Researcher: A loop tyrosine beside the chain's only cysteine marks this site on shikimate kinase from Flavobacteriales.

The target sequence is: MKISLIGYMGSGKSTIGPELAVLSGLDYYDLDAEIEKHTGYTITETIFNKGELYFRKLEREKLHEILAKDNFVLSTGGGTPCYYDNIDVINKNSLSIYLQYNVKELFERLKGNTAERPLIAHLEGEPLQEYIGKHLFERSTYYDKATVVIKAGKLSNLEILKEIKNYTHE

The starting nanobody is: EVQLVESGGGVVQPGGSLRLSCAASGFTFSSYPMAWYRQAAGIERELIASIYTDGTTGYVDSVKGRFTISRDNSENTMYLQMNSLRAEDTGLYYCARATEDGEYYAYWGQGTLVTVSS

How do they meet?

Modeller: Every structure and outcome here is computed, and none is confirmed by experiment. Numbering is sequential along each chain, with no antibody scheme. The binder's CDR3 loop reaches that tyrosine, target Tyr83, and the charged target residues Glu52, Arg56 and Arg139. CDR2 meets target Leu119, Leu123 and Tyr131, while the framework covers target Phe48 and His122. Each candidate is built on the current lead, initially the starting design, and compared with it.

Researcher: Binder Asp101, in CDR3, forms a salt bridge with target Arg56 and rests on Tyr83, close to the like charge of Glu52. Does D101E leave binding better or worse?

Modeller: Far worse, in the prediction. The binder cannot be placed reliably, so no new contacts explain it. Keeping the charge is apparently not enough.

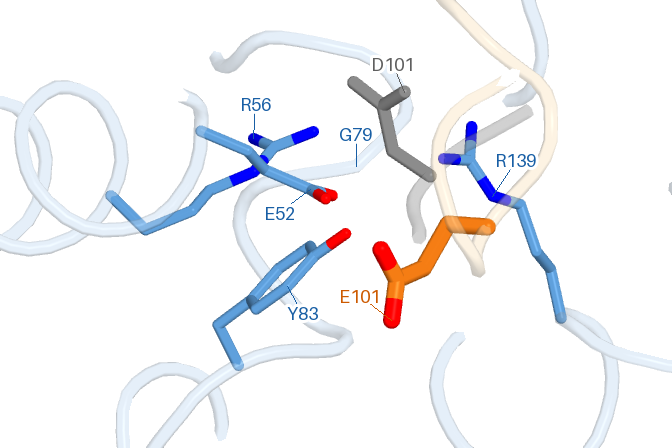
D101E, with the old side chain gray, the new one orange, and target residues including Glu52, Arg56 and Tyr83 blue. Only one of the repeated predictions is pictured each time, with dashes for its possible hydrogen bonds; the discussion ignores those that don't recur across predictions.

Researcher: Binder Thr99, also in CDR3, lies against target Glu52. Give me a call on T99H: keep, cut or indifferent?

Modeller: Cut; predicted binding worsens sharply, and the arrangement is uncertain. Histidine's ring may need more room than this position offers.

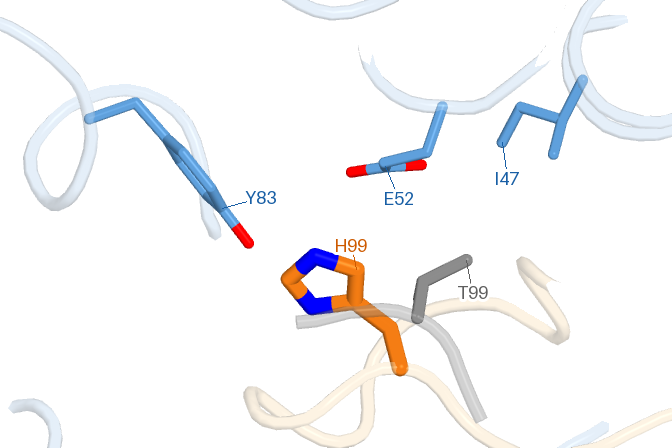
T99H beside target Ile47, Glu52 and Tyr83.

Researcher: Binder Tyr52, in CDR2, hydrogen-bonds to the backbone of target Leu119 and touches Leu119, Leu123 and Tyr131. Predict the consequence of Y52L together with T99S, beside target Glu52.

Modeller: Probably much weaker engagement, with no dependable structure. Leucine lacks tyrosine's hydrogen-bonding hydroxyl, but this candidate cannot separate the two swaps.

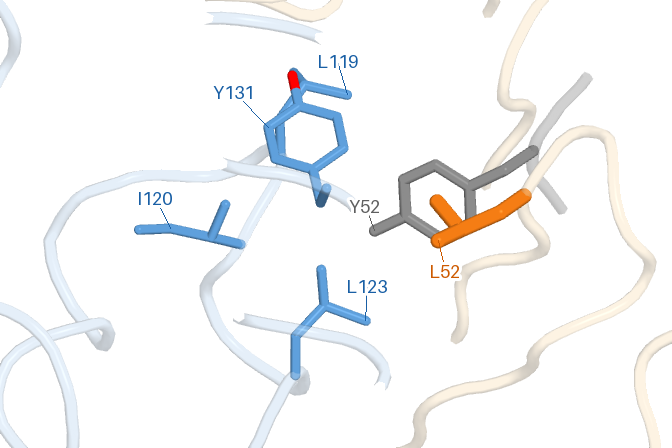
Y52L among target Leu119, Leu123 and Tyr131.

Researcher: Binder Pro33, in CDR1, sits on target Leu119, while Tyr59 in CDR2 grazes target His122. With P33M and Y59H, is binding tighter or looser?

Modeller: Much looser, as modelled, and the binder's position is unclear. Losing proline's rigidity might unsettle CDR1, though either swap could be responsible.

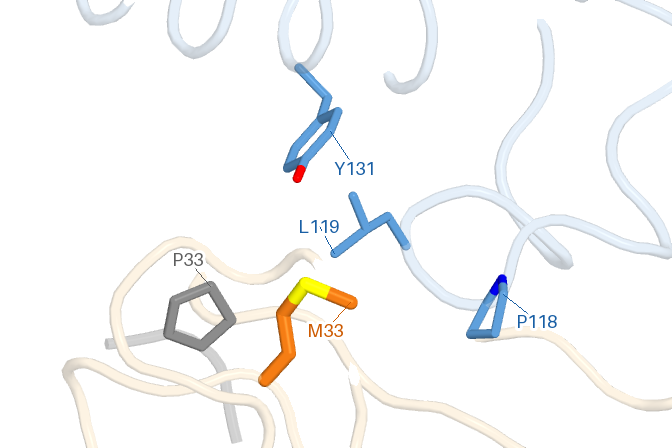
P33M near target Pro118, Leu119 and Tyr131.

Researcher: Binder Ala98, in CDR3, also touches target Leu119. Is A98I better or worse for binding?

Modeller: Predicted binding is far worse, leaving no trustworthy contacts to inspect. A hydrophobic neighbour does not guarantee spare room, and branched isoleucine may crowd a space that fits a methyl group.

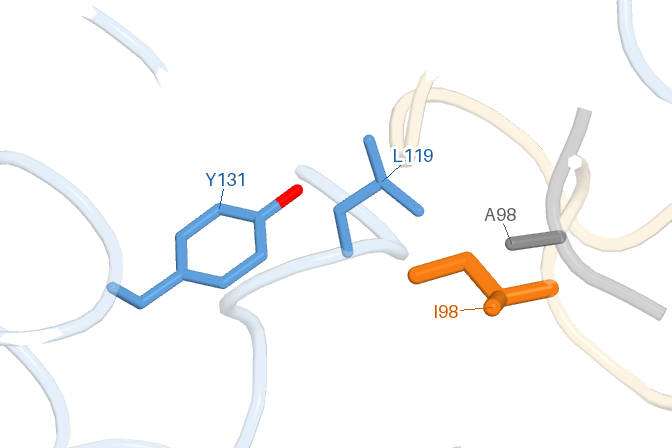
A98I beside target Leu119 and Tyr131.

Researcher: Take Y52L alone, replacing the binder tyrosine that bonds to target Leu119. Keep, cut or indifferent?

Modeller: Cut; computed binding falls steeply, again without a reliable placement. This swap can therefore do the damage without T99S. The missing hydrogen bond, the missing flat ring, or both may be the cause.

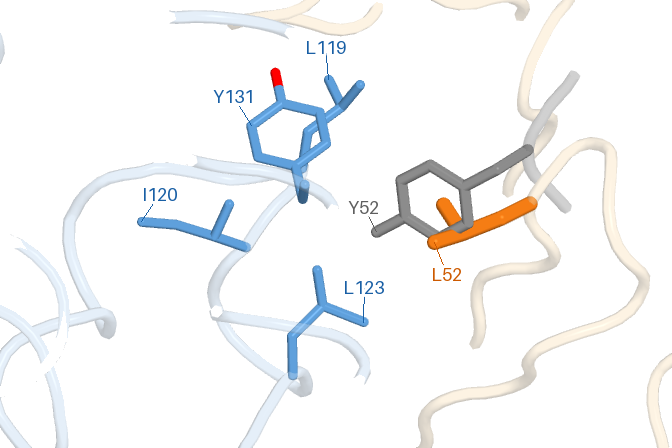
Y52L with target Leu119, Ile120, Leu123 and Tyr131.

Researcher: Back to binder Asp101, paired with target Arg56 and close to Glu52. What do you predict for D101F?

Modeller: Probably stronger engagement, and this becomes the current lead. Phe101 nestles against target Cys82, Tyr83 and Tyr142, retaining backbone hydrogen bonds to Tyr83, His135 and Arg139. Binder Glu103 gains bonds to the backbone of target Gly78 and Gly79.

The Arg56 salt bridge goes, as do the contacts of binder Arg97 and Glu100 with target Glu52 and the bond from binder Gly102 to target Tyr131. I infer that aromatic packing, perhaps with less repulsion from Glu52, outweighs those losses. Glutamate offers neither benefit.

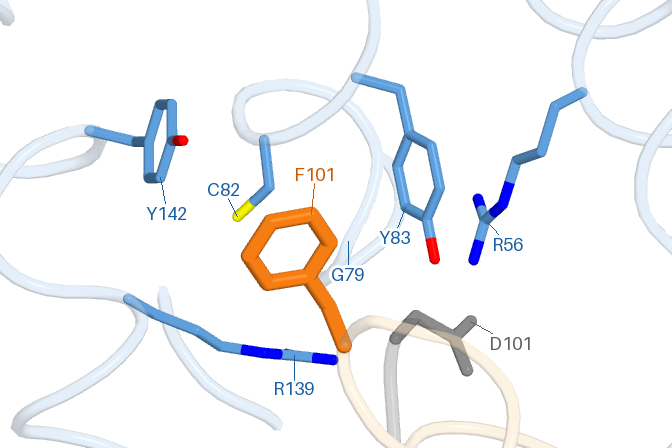
D101F among target Cys82, Tyr83, Arg139 and Tyr142.

Researcher: With Phe101 carried forward, its neighbour Gly102 only brushes target Leu119, Tyr131, His135 and Arg139. Does G102V bind more tightly or more loosely?

Modeller: Far more loosely, by prediction, with no clear bound arrangement. Glycine permits turns and close approaches that other residues resist, and CDR3 may need that freedom here.

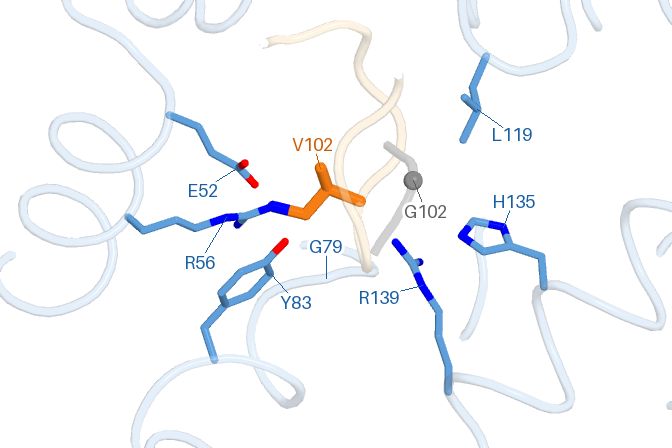
G102V near target Tyr83, Leu119, His135 and Arg139.

Researcher: Binder Thr99 still lies against target Glu52. Does T99Y leave binding better or worse?

Modeller: Far worse, as computed. The complex is too uncertain to show why, but histidine and tyrosine both faring badly suggests a size limit.

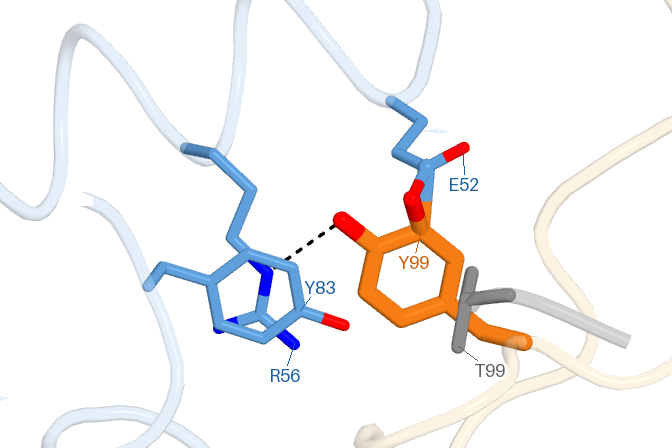
T99Y beside target Glu52, Arg56 and Tyr83.

Researcher: Binder Thr53, in CDR2, has no consistent partner on the target, and Thr99 has its contact with target Glu52. Your call on T53D with T99D?

Modeller: Keep; predicted binding improves, and both join the current lead. Asp53 forms a salt bridge with target Lys134. Asp99 forms one with target Arg56 and hydrogen-bonds to Tyr83, although it sits near negative Glu52.

Nearby contacts shift too: binder Gly102 gains backbone bonds to target Tyr83 and His135, while binder Phe101 loses its His135 bond. Either new charge pair could help, so neither swap gets sole credit.

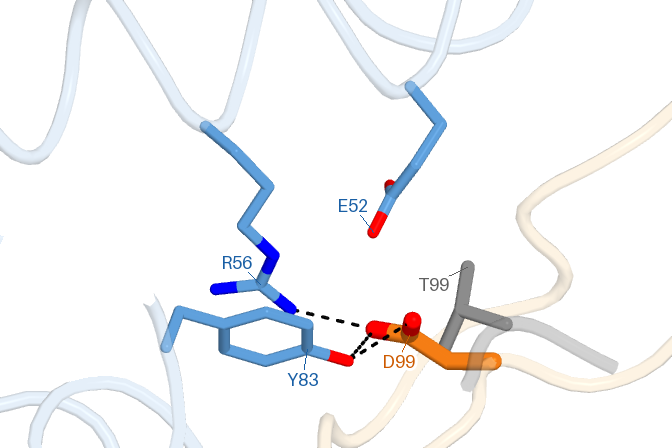
T99D with target Glu52, Arg56 and Tyr83.

Researcher: Binder Asp99 now has target Arg56 attracting it and Glu52 opposing it. Predict the consequence of D99S.

Modeller: Probably stronger engagement, so the current lead now carries Asp53, Ser99 and Phe101. Serine keeps the hydrogen bond to target Tyr83 while giving up the salt bridge. A small neutral hydroxyl plausibly suits this spot because it makes that bond without putting another negative charge beside Glu52.

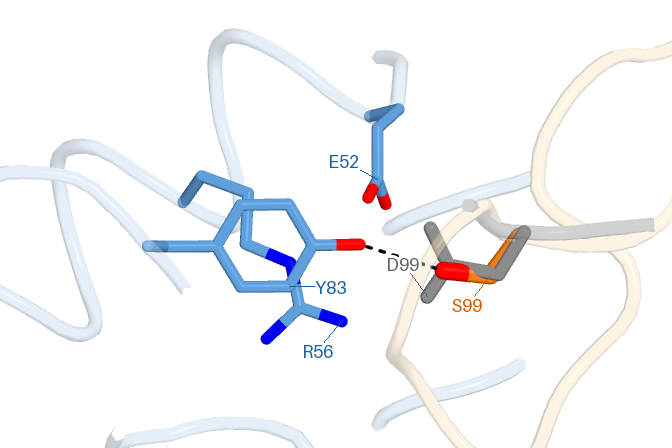
D99S near target Glu52, Arg56 and Tyr83.

Researcher: In this lead, binder Tyr52 still bonds to the target's Leu119 backbone and rests on Leu123 and Tyr131. Is Y52L tighter or looser here?

Modeller: Much looser, the prediction says, and this time there are contacts to read. Leucine still touches target Leu123 and Tyr131, but the Leu119 bond is gone. Binder Ser50 and Gly58 also lose their bonds to target His122. Hydrophobic contact alone seems insufficient to seat this part of the binder.

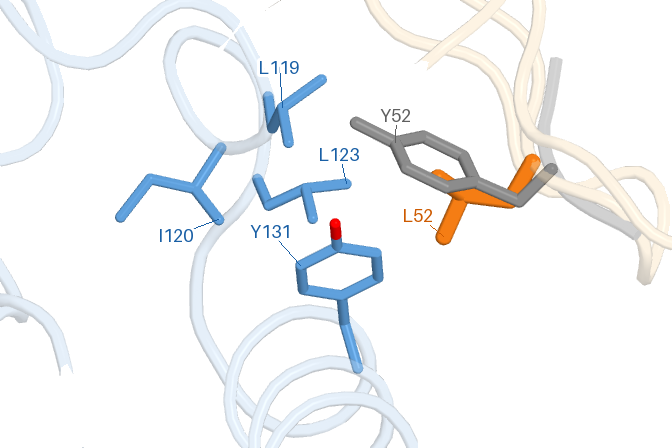
Y52L against target Leu119, Leu123 and Tyr131.

Researcher: For that same tyrosine, with the same partners, is Y52H better or worse?

Modeller: Neither; predicted binding looks about equal, and Tyr52 stays. Histidine preserves both the bond to target Leu119 and the packing against Leu123 and Tyr131. Set beside leucine, this suggests that the position needs a flat ring able to donate a hydrogen bond.

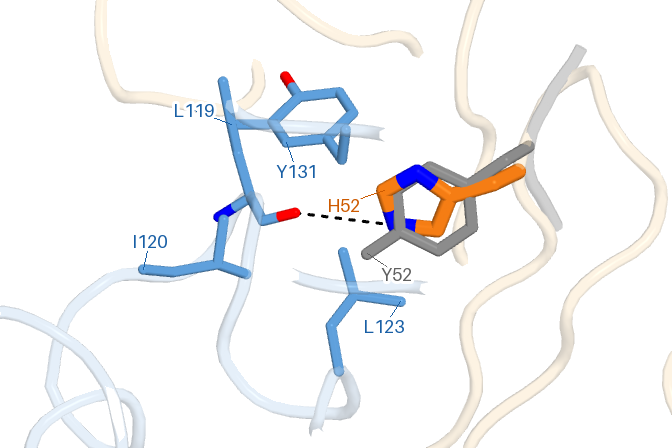
Y52H among target Leu119, Leu123 and Tyr131.

Researcher: Binder Gly102 now makes backbone hydrogen bonds to target Tyr83 and Arg139. Keep, cut or indifferent on G102N?

Modeller: Cut; modelled binding worsens. Asparagine bonds to the backbone of target Gly79, but glycine's bonds disappear, along with the one from binder Glu103 to target Gly78. As with valine, adding a side chain may disturb a closely fitted turn.

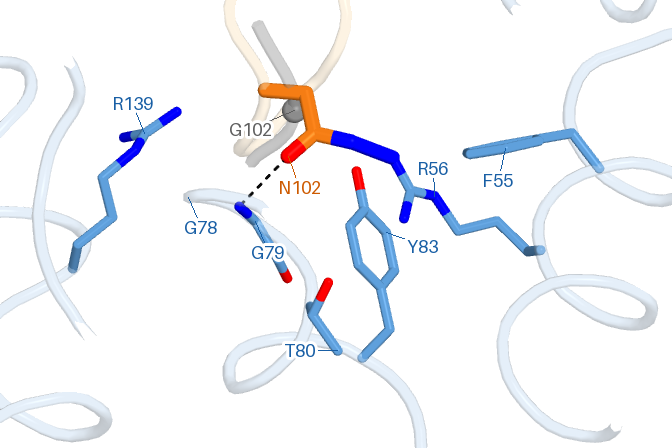
G102N near target Gly78, Gly79, Tyr83 and Arg139.

Researcher: Binder Phe101 lies against target Cys82, Tyr83 and Tyr142. What do you expect from F101D, restoring the starting residue?

Modeller: I expect much weaker engagement. Aspartate forms salt bridges with target Arg56 and Arg139, but loses Cys82 and Tyr142 and sits near Glu52. Binder Ser99 also loses its bond to target Tyr83. Despite the nearby arginines, this patch appears better served by an aromatic ring.

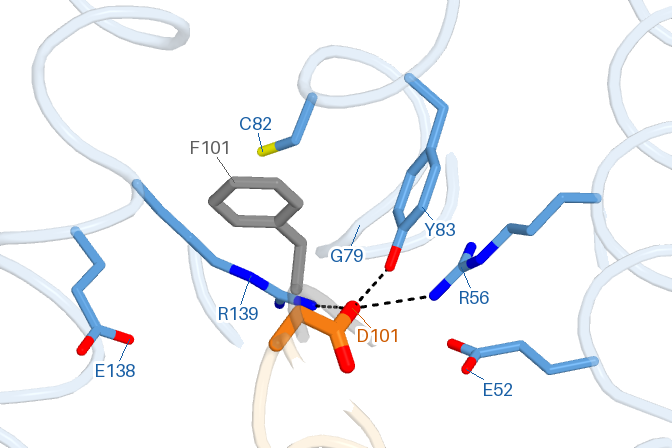
F101D among target Glu52, Arg56, Cys82, Tyr83 and Arg139.

Researcher: Binder Asp54, in CDR2, is close to another acid, target Glu130. Does D54N bind more tightly or more loosely?

Modeller: Neither; it is predicted to bind about as well, so Asp54 stays. Asparagine replaces the like-charge pairing with a hydrogen bond to Glu130. That looks favorable, so the contacts do not explain the flat result.

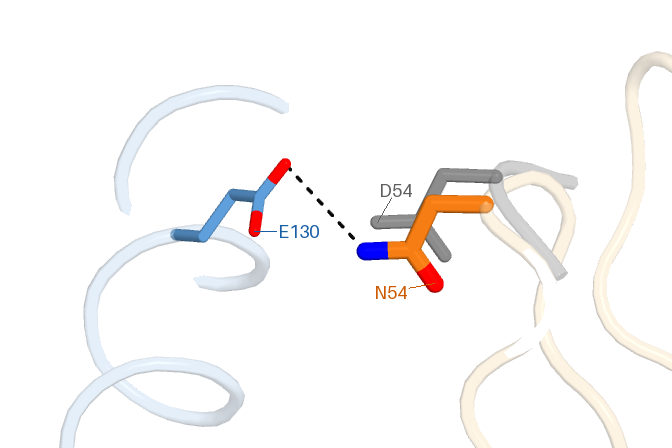
D54N beside target Glu130.

Researcher: Binder Tyr105, in CDR3, covers target Pro118 and Leu119. Tell me whether Y105L leaves binding better or worse.

Modeller: Far worse in the prediction, with no convincing placement. A broad aromatic face may cover that proline and leucine in a way that a branched side chain cannot.

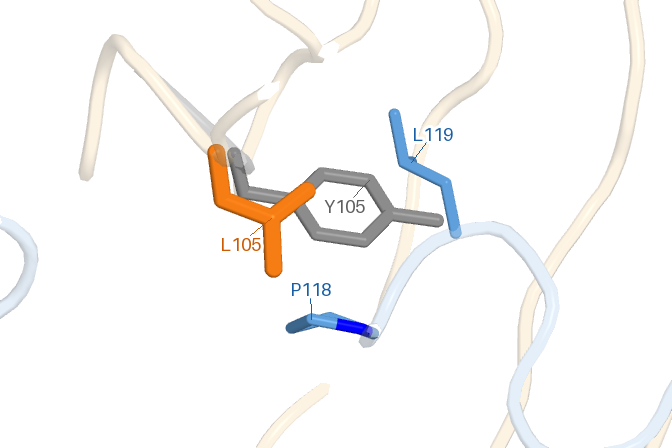
Y105L beside target Pro118 and Leu119.

Researcher: Binder Glu100 makes only glancing contact with target Tyr83 and Arg139, while binder Phe101 meets target Cys82, Tyr83 and Tyr142. Your call on E100A with F101D?

Modeller: Cut; computed binding worsens greatly. Ala100 finds no lasting partner, and Asp101 again pairs with target Arg56 and Arg139 close to Glu52. Removing the neighbouring acid does not rescue aspartate, presumably because the ring's packing is still missing.

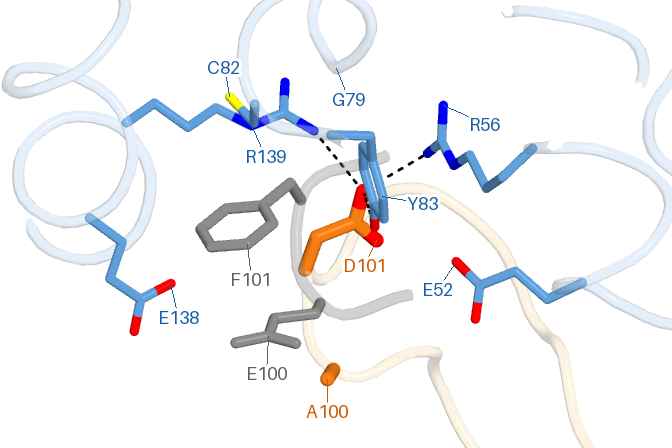
F101D and E100A near target Glu52, Arg56, Tyr83 and Arg139.

Researcher: Which design comes out best overall?

Modeller: The one carrying T53D, T99S and D101F. Its predicted binding is far better than the starting design's, and its interface is modelled with confidence.

Its sequence is: EVQLVESGGGVVQPGGSLRLSCAASGFTFSSYPMAWYRQAAGIERELIASIYDDGTTGYVDSVKGRFTISRDNSENTMYLQMNSLRAEDTGLYYCARASEFGEYYAYWGQGTLVTVSS

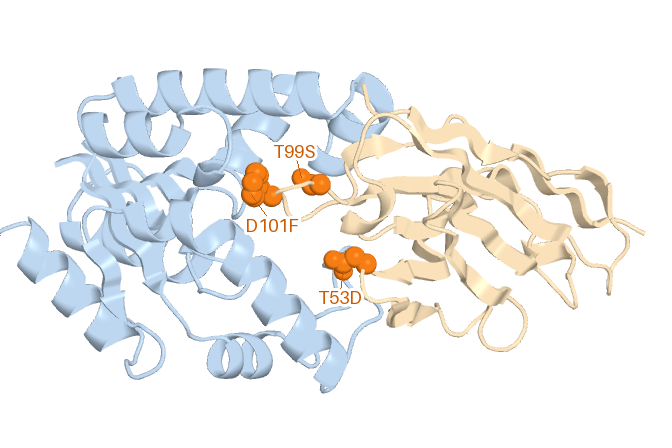
The whole final complex, with the target pale blue, the binder pale orange and the side chains changed by T53D, T99S and D101F as orange spheres.

Researcher: What does this target want from a binder?

Modeller: In CDR3, the predictions favor phenylalanine at 101 against target Cys82, Tyr83 and Tyr142, a small neutral hydrogen-bonding residue at 99, glycine at 102, and tyrosine at 105 over target Pro118 and Leu119. In CDR2, they favor a ring at 52 that can bond to the target's Leu119 backbone, either tyrosine or histidine. An acid at 53 complements target Lys134, although its separate contribution is unknown. Binder Tyr104 on target Ile43 and Ile47, and the framework contacts with target Phe48 and His122, also form part of the interface, but no candidate varies those binder residues.

The predictions argue against rings at binder position 99, isoleucine at 98, acids at 101, side chains at 102, and leucine in place of the tyrosines at 52 and 105. Around target Tyr83, where positive and negative charges lie close together, they favor aromatic packing and neutral hydrogen bonds over extra salt bridges.